The target is an arginyl tRNA synthetase N-terminal domain-containing protein from Candidatus Saccharibacteria.

Target sequence: MEQIISQVVKQLFDQDISVQLTRPDPKFGDFATNVALQLAKPLGKNPREIAETIAEKLRKQEEFSEVSVAGPGFINVKLSDQAVLNFLKERANDKARRSNSCN

Starting minibinder: SDEFFAQADRVAQFIDPEDDNFTYRLGLKWDEEEGVYLVGVLAIQNQANLPGFIPAPDPVPSLEEARQMILDALEDNGVALSEEVRRAVREVLQ

Predicted structure:
């Protein structure tokens, strides 16, 4: 997920930035980031404008069911049900299968 | 960054009166080498404990210009300039 946001930032602004996701109160989404505020200084742009541009691109990703810009440019995201299901399927596939003669 | 506020001459803060999920911290530092005031405005999304700097206004040579730059930065980022907010701005400039 952090990788998706980092790739969007690279596509939009040609910036390599470390994206940290923080888990807010669930009613505001599953994760929050200050990446737009971090970008405001190097880009010389308003952080809310940067956040809206990023959010627009993120809303096109199937992994996110909601993307919102809050306050001065914080971005809150919510995972889609399909992204949650895909994550659970990947964990199940990593475990030994029922047909295992496992250790 | 946290280093700016550790070196700031004056610090004040307030919770957004219209949205208590955001705290704003204001800092002021005199830069003797350049003869200007440096201003810092930090936003904190409280529920996530997530800070982020609002772009600092350009350094300015006077406190009156610093006041106006802080007020403009807050208003441009959706902070209503209530009496509580104006008091915090006055506090950082004293």
């Amino acid at each position: 997920m952090e990788q998706i946001i980092s790739q969007v930032v690279k596509q939009l602004f040609d910036q390599d930035i470390s994206v940290q996701l923080t888990r807010p109160d669930p009613k505001f989404g599953d994760f929050a980031t200050n990446v737009a505020l971090q970008l405001a200084k190097p880009l010389g742009k308003n952080p809310r404008e940067i956040a809206e541009t990023i959010a627009e691109k993120l809303r096109k990703q199937e992994e996110f069911s909601e993307v919102s810009v809050a306050g001065p440019g914080f971005i809150n995201v919510k995972l889609s049900d399909q992204a949650v299901l895909n994550f659970l399927k990947e964990r199940a596939n990593d475990k030994a299968r029922r047909s295992n003669s496992c250790n | 960054s946290d280093e700016f506020f550790a070196q700031a001459d004056r610090v004040a803060q307030f919770i957004d009166p219209e949205d208590d999920n955001f705290t704003y911290r204001l800092g002021l530092k005199w830069d003797e080498e350049e003869g200007v005031y440096l201003v810092g405005v930090l936003a904190i999304q409280n529920q996530a404990n997530l800070p982020g700097f609002i772009p600092a206004p350009d350094p300015v040579p006077s406190l009156e210009e610093a006041r106006q730059m802080i007020l403009d930065a807050l208003e441009d980022n959706g902070v209503a300039l209530s009496e509580e907010v104006r008091r915090a701005v006055r506090e950082v400039l004293q």

Every structure and binding outcome here is computed, not measured in an experiment.

Round 1 swaps binder Phe22 to Ala, Tyr24 to Phe and Ala48 to Met. The variant falls far behind the start in the prediction. Originally, Phe22 covers target Ala70, Gly71, Pro72 and Phe74, Tyr24 grazes target Pro72, and Ala48 rests on target Pro24. After the swaps, the binder cannot be placed reliably. Removing a ring from that nonpolar patch is a plausible cause, though the swaps are not separated.

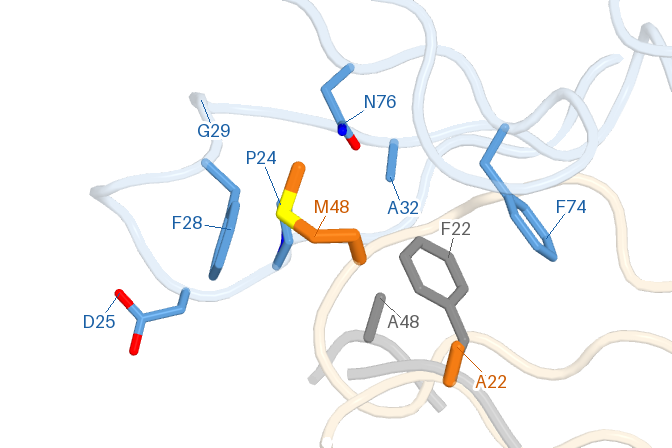
Binder Ala48 to Met and Phe22 to Ala on the earlier pose, with old side chains gray, new ones orange and target residues, including Pro24, Phe28 and Phe74, blue. Here and below, any dashes link polar atoms that lie close in one sampled model; the description keeps to bonds found in a majority of the models.

Round 2 changes binder Phe22 to Arg, Ala43 to Tyr and Gly52 to Glu, and computed binding goes down sharply. In the starting design, Ala43 joins Phe22 against target Pro72 and Phe74, while Gly52 skims target Asn34, Leu37 and Phe74. The variant gives no trustworthy complex. Charge and bulk may both suit this largely nonpolar surface poorly.

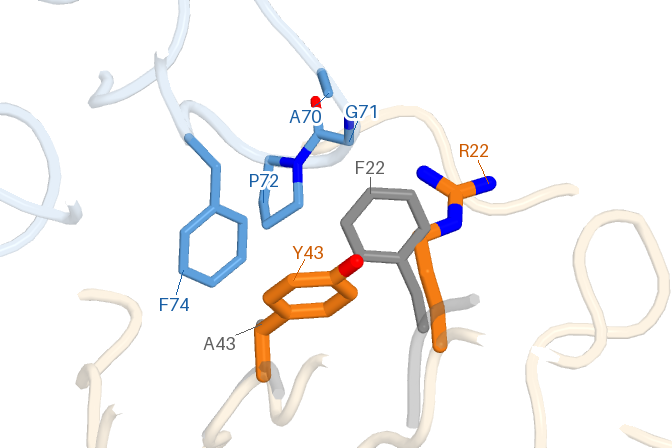
Binder Phe22 to Arg and Ala43 to Tyr on the earlier pose, beside target Ala70, Gly71, Pro72 and Phe74.

In round 3, binder Tyr24 to Arg is strongly disfavored by the calculation. The tyrosine only brushes target Pro72, yet with arginine the binding arrangement becomes uncertain. So light a contact does not explain so large a loss. The ring may support the binder's own sheet, or a charge may be unwelcome here.

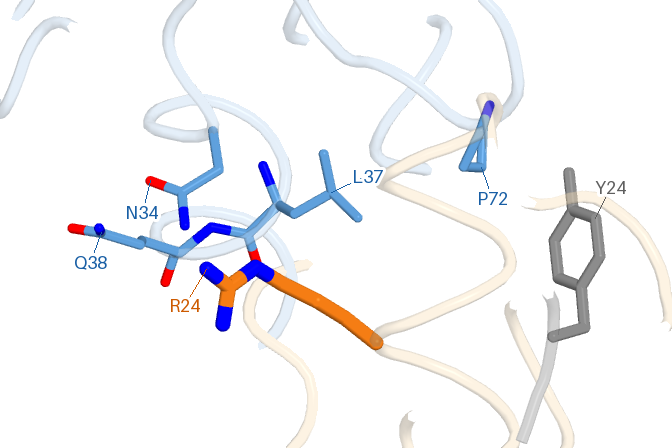
Binder Tyr24 to Arg on the earlier pose, with target Asn34, Leu37, Gln38 and Pro72.

Round 4 tries binder Ala43 to Leu, which underperforms badly in silico. Alanine fits its methyl group against target Pro72 and Phe74, whereas leucine leaves no dependable model of the complex. Both are nonpolar, so crowding is the likely problem, a reading that also fits the tyrosine in round 2.

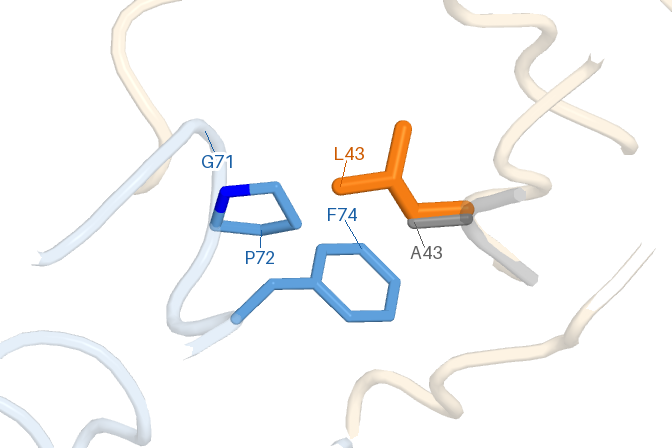
Binder Ala43 to Leu on the earlier pose, facing target Gly71, Pro72 and Phe74.

Round 5 swaps binder Asn77 to Val. It comes out ahead in the prediction and becomes the running best. From the binder's second helix, asparagine touches target Pro72. Valine keeps that contact, reaches target Pro47 and forms a backbone hydrogen bond with target Arg48. A compact hydrocarbon plausibly suits the proline rings better than an amide does. Valine's side chain cannot hydrogen bond, so the new bond probably reflects how the main chain settles.

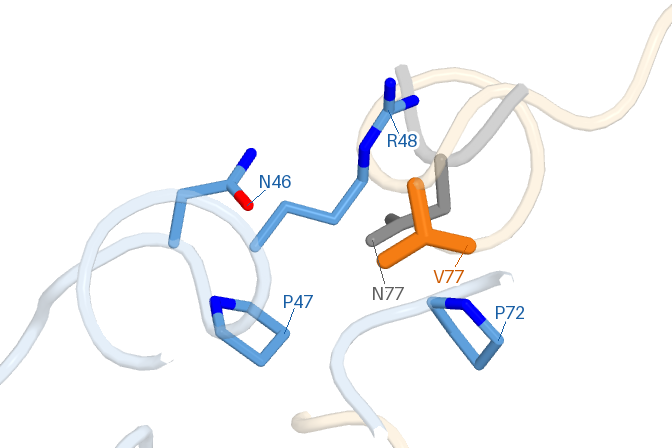
Binder Asn77 to Val, with target Asn46, Pro47, Arg48 and Pro72.

Round 6, binder Pro51 to Ser, is expected to hurt relative to the new running best. The backbone hydrogen bond to target Asn34 survives, and binder Ala48 even gains one to target Thr22. These contacts do not account for the decline. Proline restricts the backbone, so it may hold the binder's fourth strand in a useful shape.

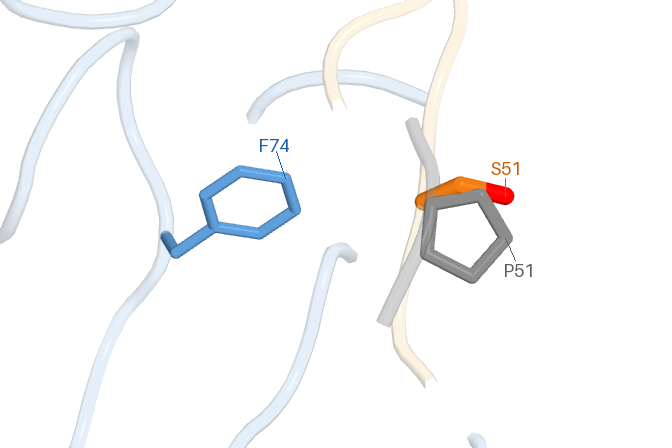
Binder Pro51 to Ser, near target Phe74.

Round 7 takes binder Ala48 to Ile, and computed binding drops steeply. This loop residue trades its contact with target Pro24 for one with target Thr22, while binder Asn21 comes against target Phe28. The larger, branched side chain may be unable to sit where alanine does, forcing a shift. Methionine in round 1 is consistent with a size limit, though it does not come alone.

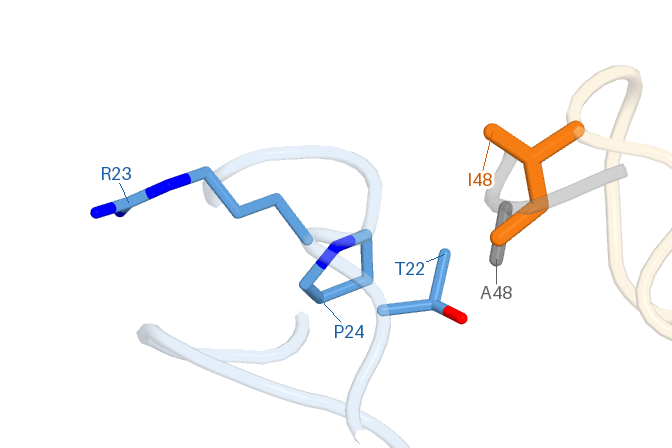
Binder Ala48 to Ile, with the old binder laid onto the new pose beside target Thr22, Arg23 and Pro24.

Round 8 combines binder Phe22 to Tyr, Gly52 to Val and Gly78 to Tyr. The calculation strongly disfavors the set. Beforehand, Phe22 lies across the patch around target Pro72, Gly52 lightly meets target Asn34, Leu37 and Phe74, and Gly78 just reaches target Arg48. Afterward, no reliable placement emerges. A buried hydroxyl could be costly, as could losing the small size and backbone freedom of either glycine.

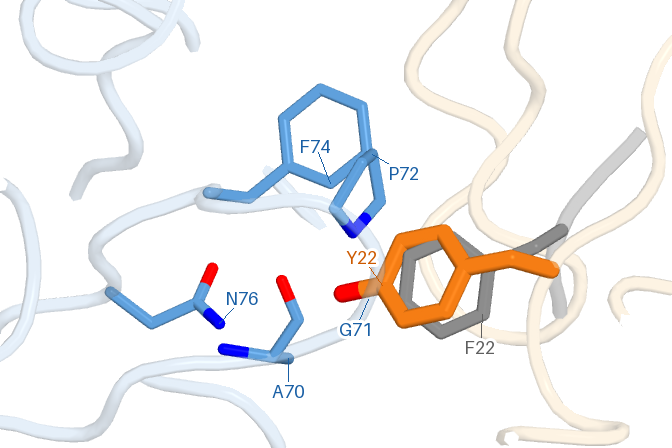
Binder Phe22 to Tyr, with target Ala70, Gly71, Pro72, Phe74 and Asn76.

In round 9, binder Pro51 to Ala comes out behind in the prediction. Alanine preserves the backbone hydrogen bond to target Asn34, just as serine does. With both a polar and a nonpolar replacement trailing, the likelier cause is the loss of proline's ring and the rigidity it brings.

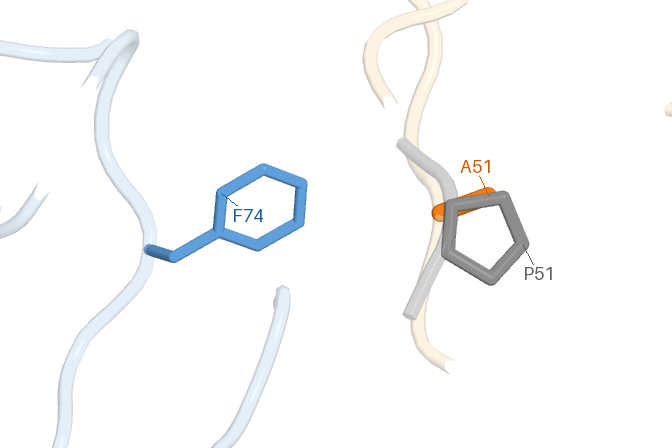
Binder Pro51 to Ala, near target Phe74.

Round 10 changes binder Val77 to Leu and underperforms in silico. Leucine still meets target Pro47 and Pro72, but the backbone hydrogen bond to target Arg48 disappears. Binder Ile54 also leaves target Pro72, and binder Pro55 leaves target Ala40 and Pro47. The longer side chain seems to prop this side of the interface apart.

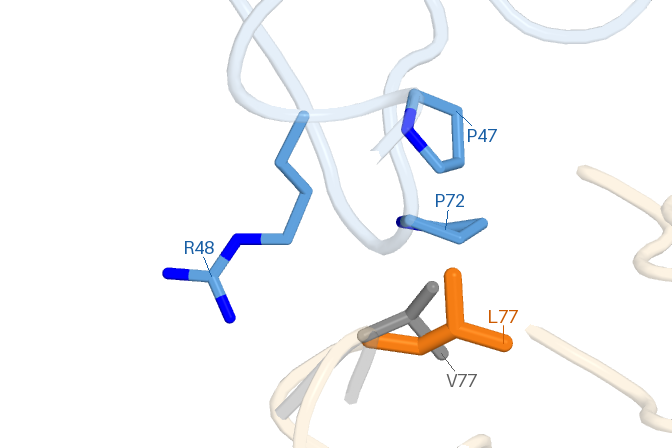
Binder Val77 to Leu, beside target Pro47, Arg48 and Pro72.

Round 11 swaps binder Pro51 to Ala, Phe53 to Lys and Asp76 to Leu. Computed binding goes down. Ala51 retains the backbone hydrogen bond to target Asn34, and Lys53, like phenylalanine, only grazes target Leu37. Leu76 keeps aspartate's backbone hydrogen bond to target Asn46 and also nestles against that residue. Since Pro51 to Ala trails on its own, it could be masking the effects of the other swaps.

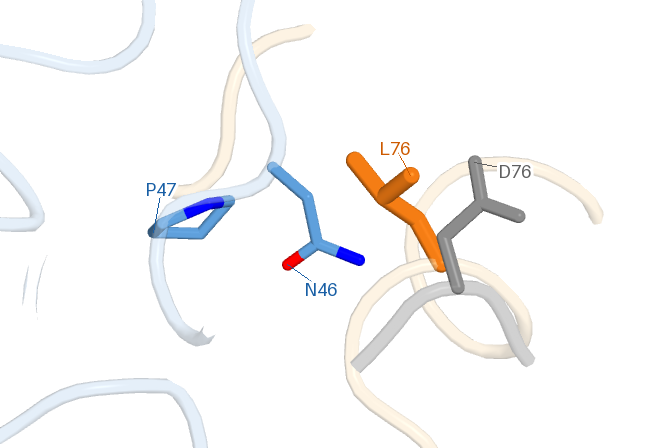
Binder Asp76 to Leu, with target Asn46 and Pro47.

Round 12, binder Phe53 to Tyr, leaves the prediction about level, and the running best stands. Either ring makes only glancing contact with target Leu37, so the added hydroxyl probably has little to do at the interface.

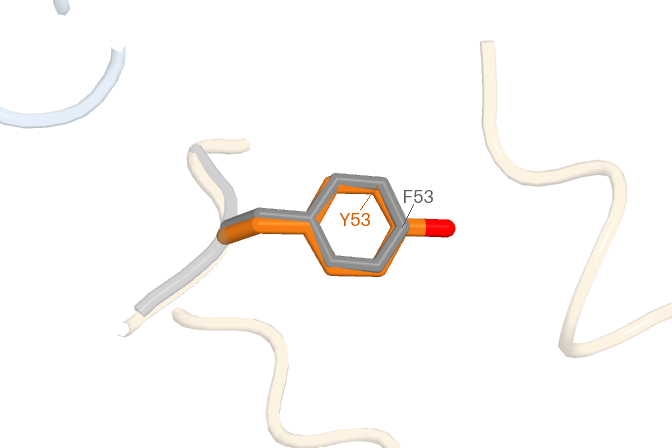
Binder Phe53 to Tyr, with no target residue close enough to draw.

Round 13 groups binder Ile44 to Leu, Gln45 to Phe and Phe53 to Tyr. Computed binding is essentially unchanged, and the set is not kept. Gln45 rests on target Phe74 and hydrogen bonds to target Asn76, while Phe45 gives up that bond and spreads over target Phe28, Ala32, Phe74 and Asn76. Leu44 loses isoleucine's faint touch on target Phe74. Elsewhere, binder Asn21 meets target Phe28, binder Gln47 meets target Asp25, and binder Ala48 gains a backbone hydrogen bond to target Thr22. The broader contact brings no net gain, perhaps because the swaps offset one another.

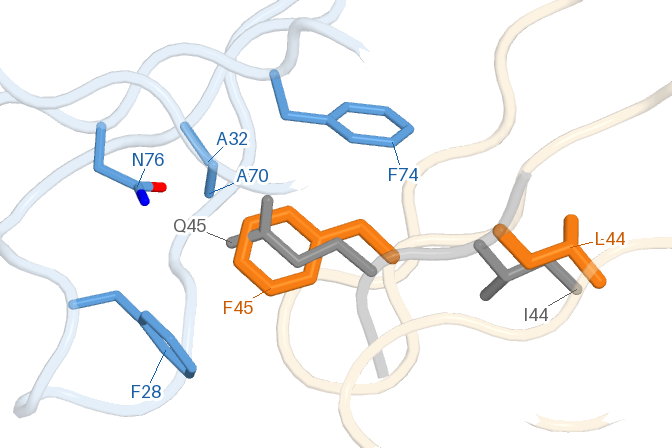
Binder Gln45 to Phe and Ile44 to Leu, with target Phe28, Ala32, Ala70, Phe74 and Asn76.

Round 14 changes binder Arg10 to Lys, Pro55 to Leu and Asp76 to Leu. The variant outperforms the running best in silico, and all three swaps carry forward. Binder position 10 has no lasting target contact before or after, and Leu55 gives up proline's contacts with target Ala40 and Pro47. Leu76 again lies against target Asn46 while keeping the backbone hydrogen bond. That is the visible gain, but no variant isolates it, and the other swaps might act through the binder's fold.

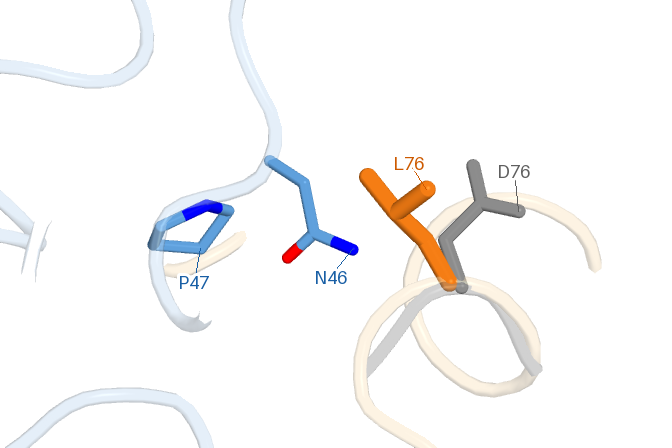
Binder Asp76 to Leu, next to target Asn46 and Pro47.

Round 15 takes binder Pro51 to Leu, Leu76 to Gln and Val77 to Ser, and lands far behind in the prediction. In the running best, Pro51 bonds to target Asn34, Leu76 holds target Asn46, and Val77 bridges target Pro47 and Pro72. The variant's placement is too uncertain to read contacts from. Losing the proline and making the helix positions polar could both contribute.

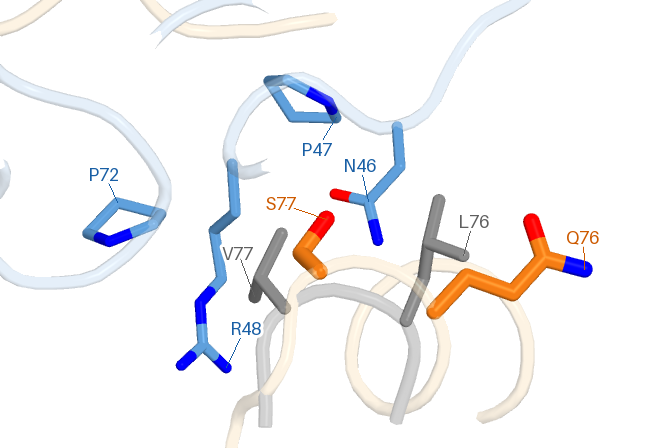
Binder Val77 to Ser and Leu76 to Gln on the earlier pose, with target Asn46, Pro47, Arg48 and Pro72.

In round 16, binder Gln45 to Phe is favored by the calculation and joins the running best. The ring replaces glutamine's hydrogen bond to target Asn76 with broad contact across target Phe28, Ala32, Phe74 and Asn76. Binder Ala48 also gains its backbone hydrogen bond to target Thr22. Covering this aromatic-rich surface appears to be worth more than the lost polar bond. The tie in round 13 may therefore reflect a cost of Ile44 to Leu, although the parent designs also differ.

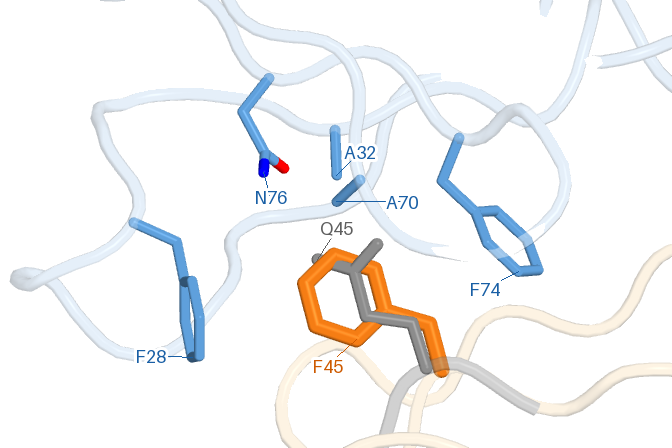
Binder Gln45 to Phe, among target Phe28, Ala32, Ala70, Phe74 and Asn76.

Round 17 swaps binder Phe45 to Asp, which is expected to hurt, so phenylalanine stays. Aspartate reaches only target Phe74. Binder Asn21 also loses target Phe28, and backbone hydrogen bonds vanish between binder Gln47 and target Asp25 and between binder Ala48 and target Thr22. A short, charged side chain probably covers this surface poorly and leaves the adjoining loop less well seated.

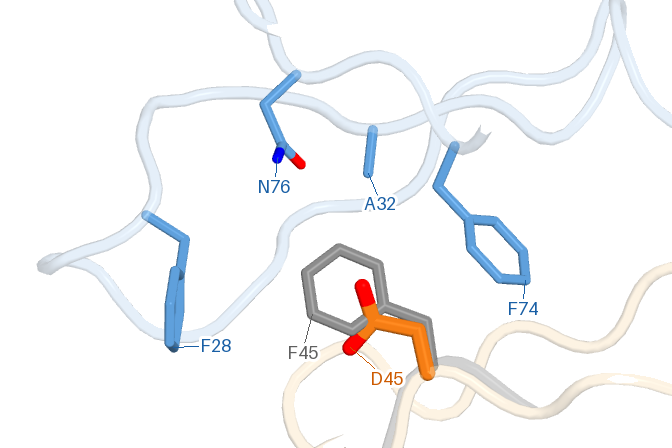
Binder Phe45 to Asp, with target Phe28, Ala32, Phe74 and Asn76.

The overall best is the round 16 design, carrying Arg10 to Lys, Gln45 to Phe, Pro55 to Leu, Asp76 to Leu and Asn77 to Val. It comes out far ahead of the start in the prediction, with a confidently modelled interface.

Final sequence: SDEFFAQADKVAQFIDPEDDNFTYRLGLKWDEEEGVYLVGVLAIFNQANLPGFILAPDPVPSLEEARQMILDALELVGVALSEEVRRAVREVLQ

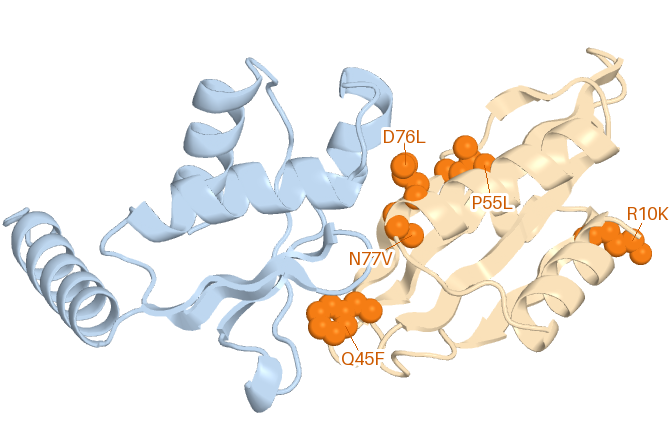
The whole final complex, with the target pale blue, the binder pale orange and side chains that differ from the start as orange spheres.

The predictions favor a binder that covers target Pro72, Phe74 and their surroundings with closely fitted nonpolar side chains. The clearest evidence is for an aromatic ring at binder position 45, spanning target Phe28 and Phe74, and a compact valine at binder position 77, between target Pro47 and Pro72. Binder Phe22, Tyr24, Leu50 and Ile54 fill out this surface, though Phe22 changes only alongside other swaps and Leu50 and Ile54 are never varied. Binder Leu76 against target Asn46 is favored only as part of a group.

The calculation also prefers small alanines at binder positions 43 and 48 and proline at 51, in a design with backbone hydrogen bonds to target Thr22, Asp25, Asn34, Asn46 and Arg48. On the binder, it argues against extra bulk at 43, 48 or 77, arginine at 24, aspartate at 45 and replacing Pro51. Added nonpolar surface is expected to help only where the target has room for it.